A methionine in a flexible-looking stretch of loop, flanked by a proline and a second methionine, is the most distinctive residue of this site: a long, greasy side chain offered to the binder between two helices and a strand. The target is an acylphosphatase from an Acidobacteriota bacterium, one of a family of small enzymes that split acyl phosphates. The binder is a nanobody, which meets its target mainly through three loops, CDR1 to CDR3. Every structure and outcome described here was computed by a structure prediction model; none was measured in the laboratory.

Target sequence: MVARRFLITGQVQEVGYRFFVLRAAARHQVLGTVTNHPDGSVEVIAEGDRQAMADFKNDLATGPMMAEVTDIDETDIPVTGLFRDFRVDH

Starting binder sequence: QVQLVESGGGLVQTGDSLRLSCAASGRTSNIVVMGWFRQAPGKERELVAAIYVSTGETYYADFAKGRFTISRDNAKNMLYLRMSSLKPEDTAVYYCAAKLLFRSGGVLFSKWYWGQGTQVTVSS

Here is the predicted structure of the unmutated complex.
């Protein structure tokens, strides 16, 4: 189990991005949260299997049809084991 | 880095069916989404339908549901749009589009590429 923080920039708010992320997390059995930031970026906190995390990151870069992702900043973070699902956080 | 060439447009009557085709060439291995958009005179380009390459999941605009079907032939790198029960409101230039995923210097990003469009005209 690994944990990552992703900061996603580009045209990623008001395009259905957070709902897309929820569906991607379910497909890869990734737990955590997705949050819109006031500066227009999206933050994802994720815990899951190492290979699942790599595949999940590819989905984050793909995004929904109306999104265009220009960068993903990825940071290794400590695994907490505290997430029970994947949720939108406000 | 990808070429998209649409075909199959034309002049048809209300109620007719038409199939649009899109041939993709170039960096087709990077394609993660393919879709059809349309633009009528004086209107913004709008989504018609899309398909995710890895999952096969499809999306349709409300006006397309029940009338249009998107499909993809992976072996031929072809995208199709079957349109039925056509109406004058469907008159537009139809664009094939592909979203490609790139990795550069460890950074992942995505970008849409567009074909030149094919005209569909539906007369009363």

Residues are numbered sequentially along each chain, not by an antibody scheme. The methionine is target M65. Around it lie the helix residues F20, R23, R27, K57, N58, A61 and T62, the loop from G63 to A67, and the strand from E68 to I72. The site therefore mixes greasy patches, positive charges and exposed backbone. In the starting model, binder E57 formed a salt bridge with target R23, while CDR3 ran along the second helix and the strand. This starting design was the first incumbent.

## Trial 1: L101R

The binder bearing L101R was predicted to underperform the incumbent. L101, in CDR3, had nestled against target N58 and A61. With arginine there, the model gave no trustworthy placement, so no new contacts can be read. A likely reason is that arginine did not reproduce leucine's compact, nonpolar shape. The starting design remained the incumbent.

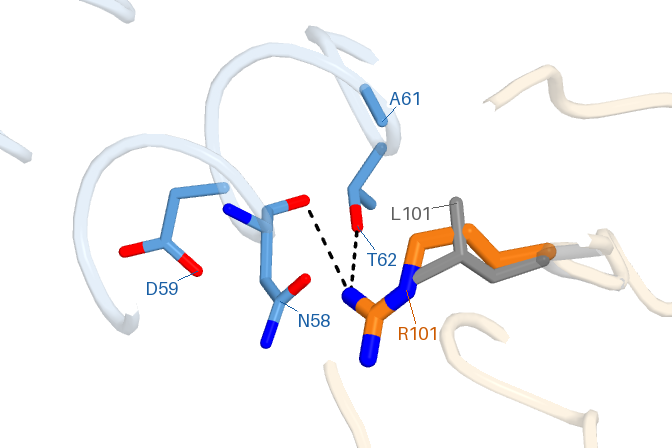
L101R, with the old side chain in gray, the new one in orange and target residues N58, D59, A61 and T62 in blue. The close-ups each come from a single predicted structure, whose polar contacts are dashed; only those that persist from model to model count as bonds in the text.

## Trial 2: F109Y

F109Y yielded a binder that, compared with the incumbent, was predicted to grip the target about as firmly. In CDR3, F109 lay against target T70, and the tyrosine kept that contact. Elsewhere, binder Y59 lost its hydrogen bond to target R23. Tyrosine retains the aromatic ring, which probably explains the small effect. The edit was not carried forward.

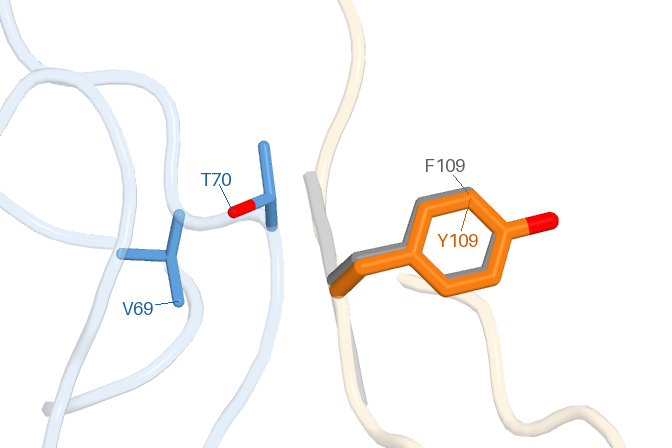
F109Y beside target residues V69 and T70.

## Trial 3: Y59F

The Y59F variant's predicted grip on the target was about the same as before. Y59, in CDR2, had hydrogen-bonded to target R23 and rested on M65. Phenylalanine has no hydroxyl, so the bond disappeared, and only a faint touch on M65 remained. Perhaps the bond mattered little because binder E57 already engaged R23 through opposite charge. The incumbent kept Y59.

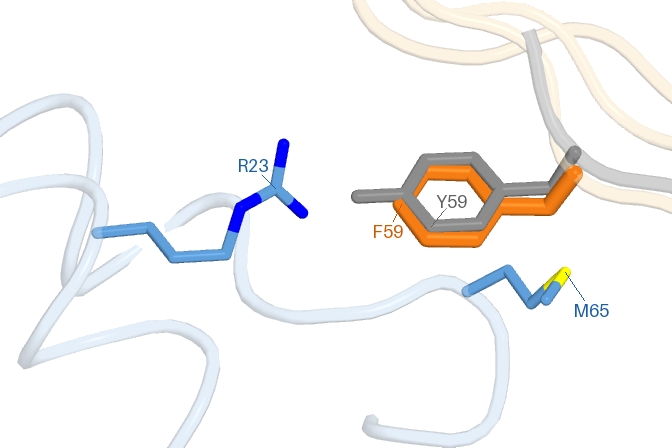
Y59F beside target residues R23 and M65.

## Trial 4: L108I

The binder bearing L108I was predicted to perform about like the incumbent. L108, in CDR3, had covered target K57 and A61; isoleucine kept A61 but exchanged K57 for I72. Two other changes came with it: Y59 lost its hydrogen bond to R23, and binder R103 no longer sat near the like-charged K57. Leucine and isoleucine are equally greasy and similar in size, which fits the near-even result. The incumbent was unchanged.

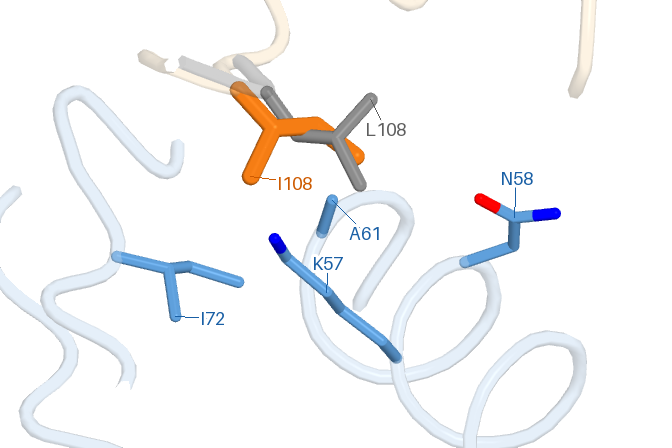
L108I beside target residues K57, N58, A61 and I72.

## Trial 5: S110N

S110N yielded a binder that, compared with the incumbent, was predicted to grip the target more firmly. In CDR3, the side chain of S110 had hydrogen-bonded to the backbone of target A61 and V69. That of N110 bonded to the backbone of A61 and T62, and the backbone-to-backbone bond with V69 survived. Binder W112, however, lost its contacts with E68. Asparagine's longer polar side chain may suit this exposed backbone better, though the contacts show an exchange rather than a clear gain. S110N was carried forward, making the incumbent the starting design plus this edit.

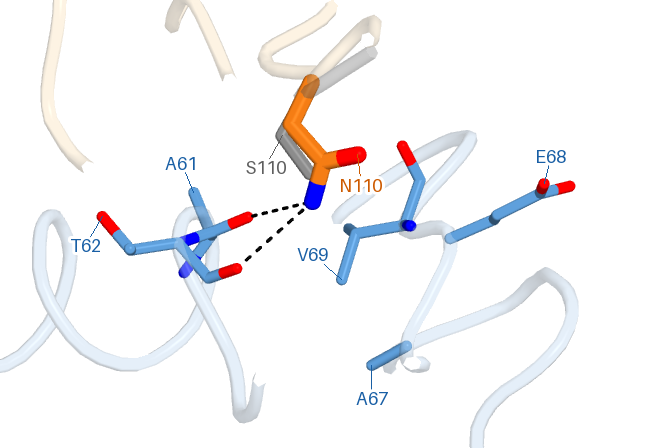
S110N beside target residues A61, T62, A67, E68 and V69.

## Trial 6: Y52K

The Y52K variant's predicted grip on the target was far looser than before. Y52, in CDR2, had laid its ring against target F20, T62 and M65, and its side chain had hydrogen-bonded to the backbone of G63 and M65. The lysine variant had no reliable predicted pose. Lysine can form hydrogen bonds but has no aromatic ring, a plausible reason for the loss. The incumbent kept Y52.

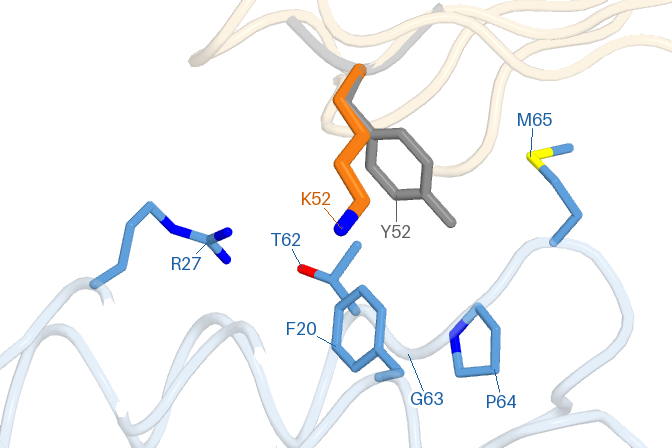
Y52K, laid onto the earlier design's pose, beside target residues F20, R27, T62, G63, P64 and M65.

## Trial 7: Y52R

The binder bearing Y52R was predicted to underperform the incumbent by a wide margin. The same tyrosine contacts were at stake: F20, T62 and M65 under the ring, and the loop backbone at G63 and M65. Again the model settled on no dependable pose. Arginine is larger than lysine and rich in hydrogen-bonding groups, but it too lacks the aromatic ring. Y52 stayed.

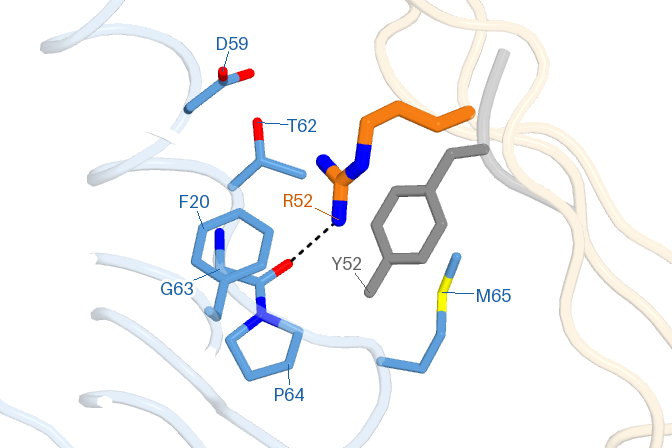
Y52R beside target residues F20, D59, T62, G63, P64 and M65.

## Trial 8: L101H

L101H yielded a binder that, compared with the incumbent, was predicted to grip the target far less firmly. L101 still rested on target N58 and A61 before the edit; afterwards its position could not be assigned with confidence. Histidine is polar and ring-shaped, so it probably made a poor stand-in for leucine's compact, greasy side chain. The incumbent kept L101.

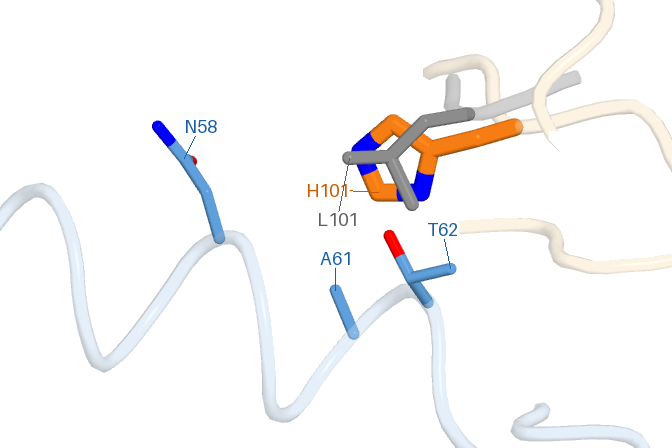
L101H beside target residues N58, A61 and T62.

## Trial 9: K99N

The K99N variant's predicted grip on the target was far looser than before. K99, in CDR3, had reached the loop with its side chain, hydrogen-bonding to the backbone of target T62, P64, M65 and A67 while also lying against T62. No firm pose emerged for the asparagine variant. Asparagine is polar but much shorter, and probably could not reach the same backbone. K99 was retained.

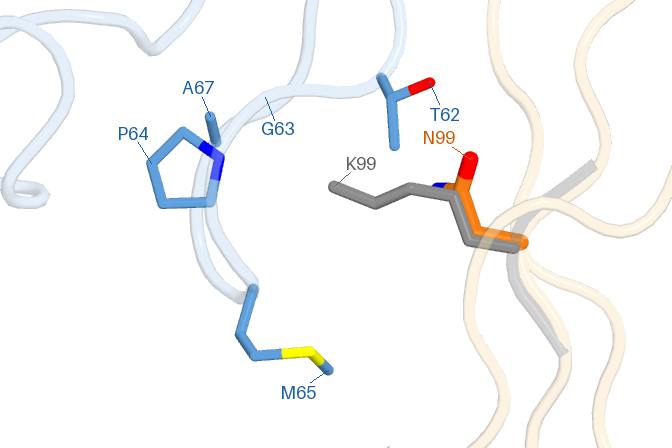
K99N, laid onto the earlier design's pose, beside target residues T62, G63, P64, M65 and A67.

## Trial 10: L101D

The binder bearing L101D was predicted to fall far short of the incumbent. Leucine's contacts with target N58 and A61 gave way to a model too uncertain to interpret. Aspartate is small and negatively charged, and likely could not replace leucine's nonpolar contact with A61. L101 remained in the incumbent.

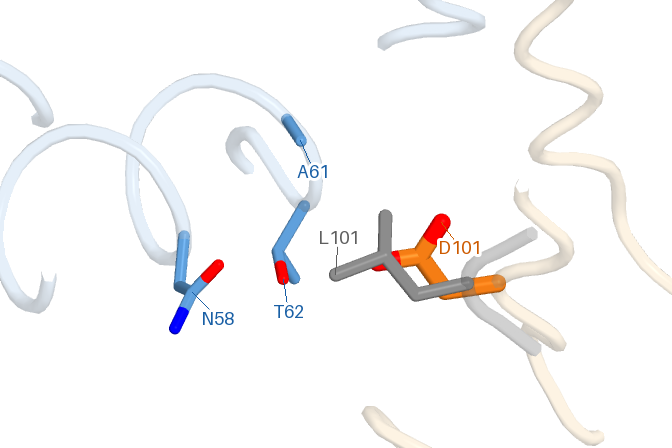
L101D beside target residues N58, A61 and T62.

## Trial 11: T55L

T55L yielded a binder that, compared with the incumbent, was predicted to grip the target far less firmly. T55, in CDR2, had rested against target R27. The leucine variant had no pose worth reading. Leucine is bulkier and lacks threonine's hydroxyl, so it may have been a poor neighbor for a charged arginine. The incumbent kept T55.

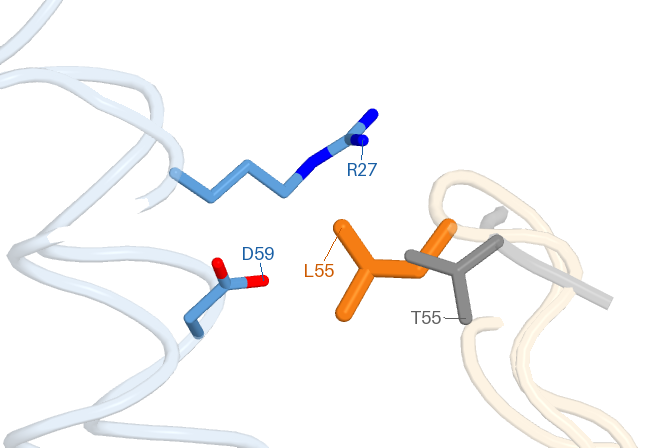
T55L beside target residues R27 and D59.

## Trial 12: F102L

The F102L variant's predicted grip on the target was tighter than before. F102 sits in CDR3 but had no steady contact with the target, and neither did L102. The one recorded shift was a loss, as binder K99 no longer lay against T62, though its hydrogen bonds to the loop persisted. The contacts do not explain the improvement. F102L joined S110N in the incumbent.

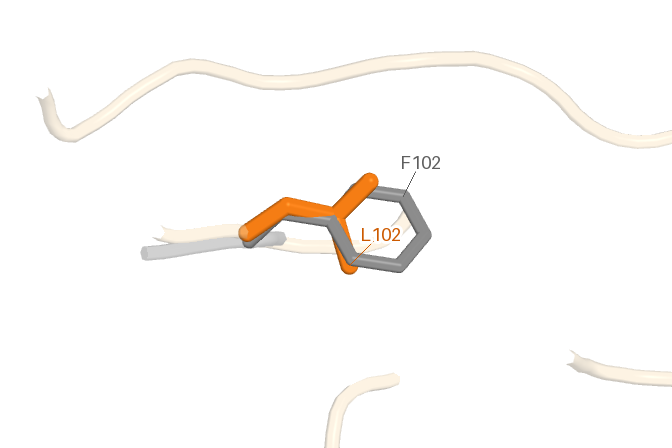
F102L, with no target residue close enough to be drawn.

## Trial 13: L101M

The binder bearing L101M was predicted to underperform the incumbent by a wide margin. L101 again started from its contacts with target N58 and A61, and again the edited model gave no secure pose. Methionine is nonpolar, so lost greasiness cannot be the whole explanation; its longer, unbranched shape may have fitted less well. L101 stayed.

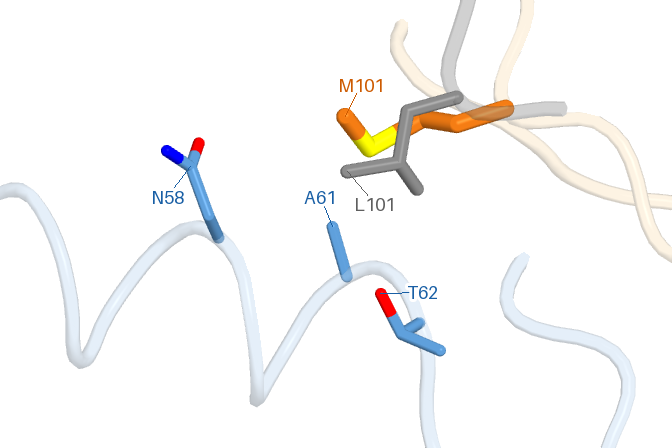
L101M beside target residues N58, A61 and T62.

## Trial 14: K99N

K99N, now tried alongside S110N and F102L, yielded a binder that, compared with the incumbent, was predicted to grip the target far less firmly. K99 still hydrogen-bonded to the backbone of target T62, P64, M65 and A67. As before, the asparagine variant had no dependable pose, and the shorter side chain remains the likeliest reason. The incumbent kept K99.

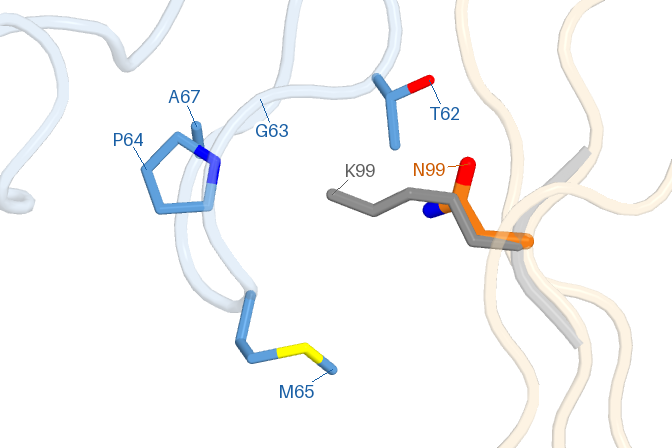
K99N, laid onto the earlier design's pose, beside target residues T62, G63, P64, M65 and A67.

## Trial 15: N110L

The N110L variant's predicted grip on the target was far looser than before. N110 had hydrogen-bonded through its side chain to the backbone of target A61 and T62, paired backbone to backbone with V69, and rested on V69. None of this could be traced with confidence in the leucine variant. Leucine's side chain cannot form hydrogen bonds, which probably cost the binder here. N110 was retained.

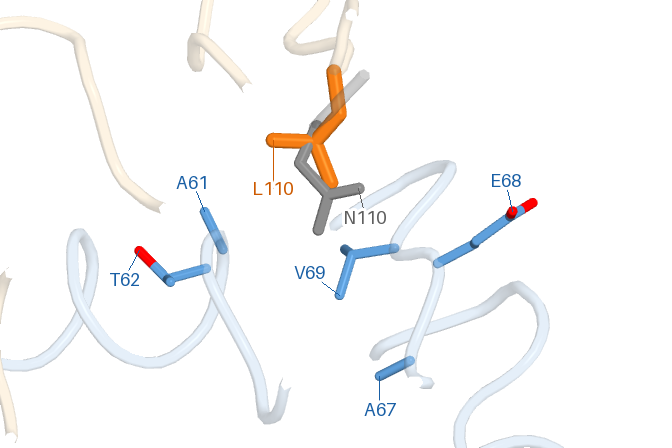
N110L beside target residues A61, T62, A67, E68 and V69.

## Trial 16: V107T

The binder bearing V107T was predicted to outperform the incumbent. V107, in CDR3, had sat against target D71, and T107 did the same. The two side chains are similar in size, but threonine carries a hydroxyl, perhaps a better companion for a charged aspartate; no new hydrogen bond appeared to confirm this. The incumbent now carried S110N, F102L and V107T.

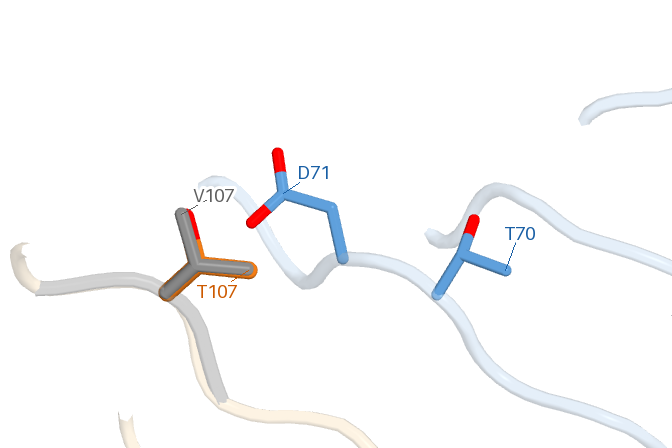
V107T beside target residues T70 and D71.

## Trial 17: Y52V

Y52V yielded a binder that, compared with the incumbent, was predicted to grip the target far less firmly. Y52 had covered target F20, T62 and M65 and hydrogen-bonded to the backbone of G63 and M65; V52 held no steady contact. Binder T55 also came away from R27, and N110 from V69. Valine has neither the ring nor the hydroxyl, so it could replace neither kind of contact. Y52 stayed.

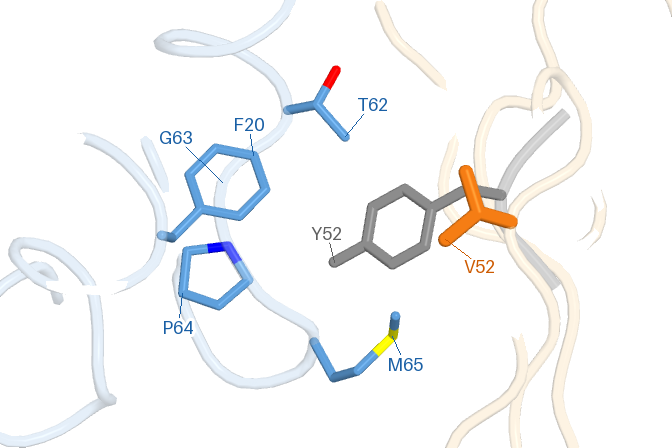
Y52V beside target residues F20, T62, G63, P64 and M65.

## Trial 18: W112L

The W112L variant's predicted grip on the target was tighter than before. By this stage W112, in CDR3, only grazed target M65, whereas L112 rested firmly on it. Binder F37 gained contacts with M65 and M66, and L47 with M66, while Y52 gave up its contact with M65. The smaller leucine may have let these greasy neighbors settle closer to the methionines. W112L was carried forward.

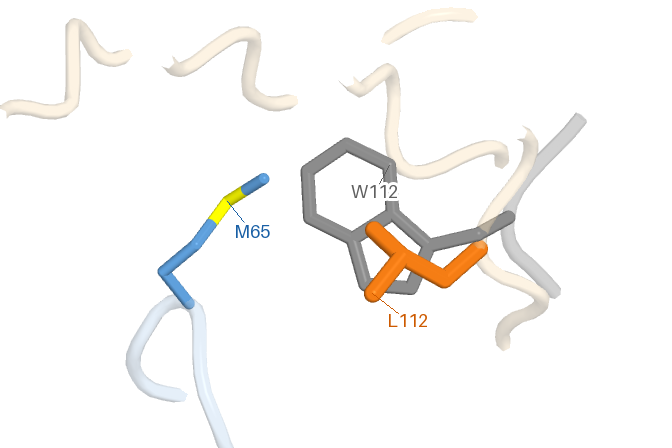
W112L beside target residue M65.

## The overall best

The best design carried S110N, F102L, V107T and W112L, and was predicted to bind far better than the starting design, with a confidently modelled interface.

Final binder sequence: QVQLVESGGGLVQTGDSLRLSCAASGRTSNIVVMGWFRQAPGKERELVAAIYVSTGETYYADFAKGRFTISRDNAKNMLYLRMSSLKPEDTAVYYCAAKLLLRSGGTLFNKLYWGQGTQVTVSS

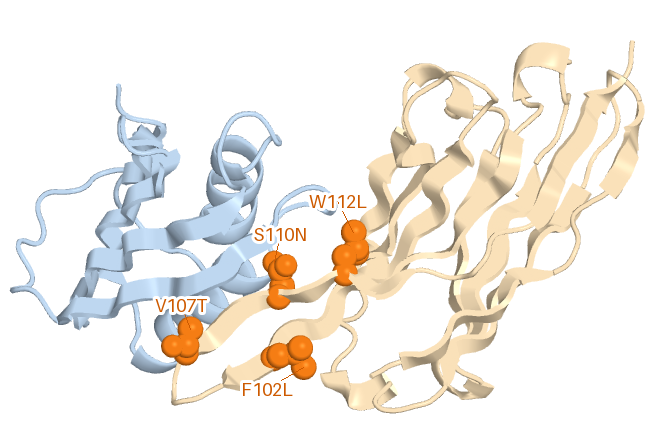
The whole final complex, with the target in pale blue, the binder in pale orange and the side chains that differ from the start as orange spheres.

## What this target wants from a binder

The predictions favor a binder that treats the site as distinct patches. Over the helix at N58 and A61, they favor leucine at position 101: arginine, histidine, aspartate and even methionine all fared worse, so shape seems to matter as well as greasiness. Beside F20, T62 and the loop backbone, they favor tyrosine at 52, since lysine, arginine and valine all failed to replace it.

The exposed backbone calls for polar side chains of suitable reach. Lysine at 99 served the loop, and asparagine did not. At 110, asparagine was preferred to serine, and leucine was strongly disfavored. Threonine at 55, near R27, should not be exchanged for leucine.

Around M65 and M66, the predictions favor snug nonpolar cover, with leucine at 112 preferred to the bulkier tryptophan. Threonine at 107, near D71, was preferred to valine. The benefit of leucine at 102 remains unexplained. Positions 59, 108 and 109 tolerated the close substitutes tried, which says nothing about more drastic ones. The salt bridge from E57 to R23 persisted in the final model, where it also reached R27, but no edit tested it; keeping it is sensible rather than proven.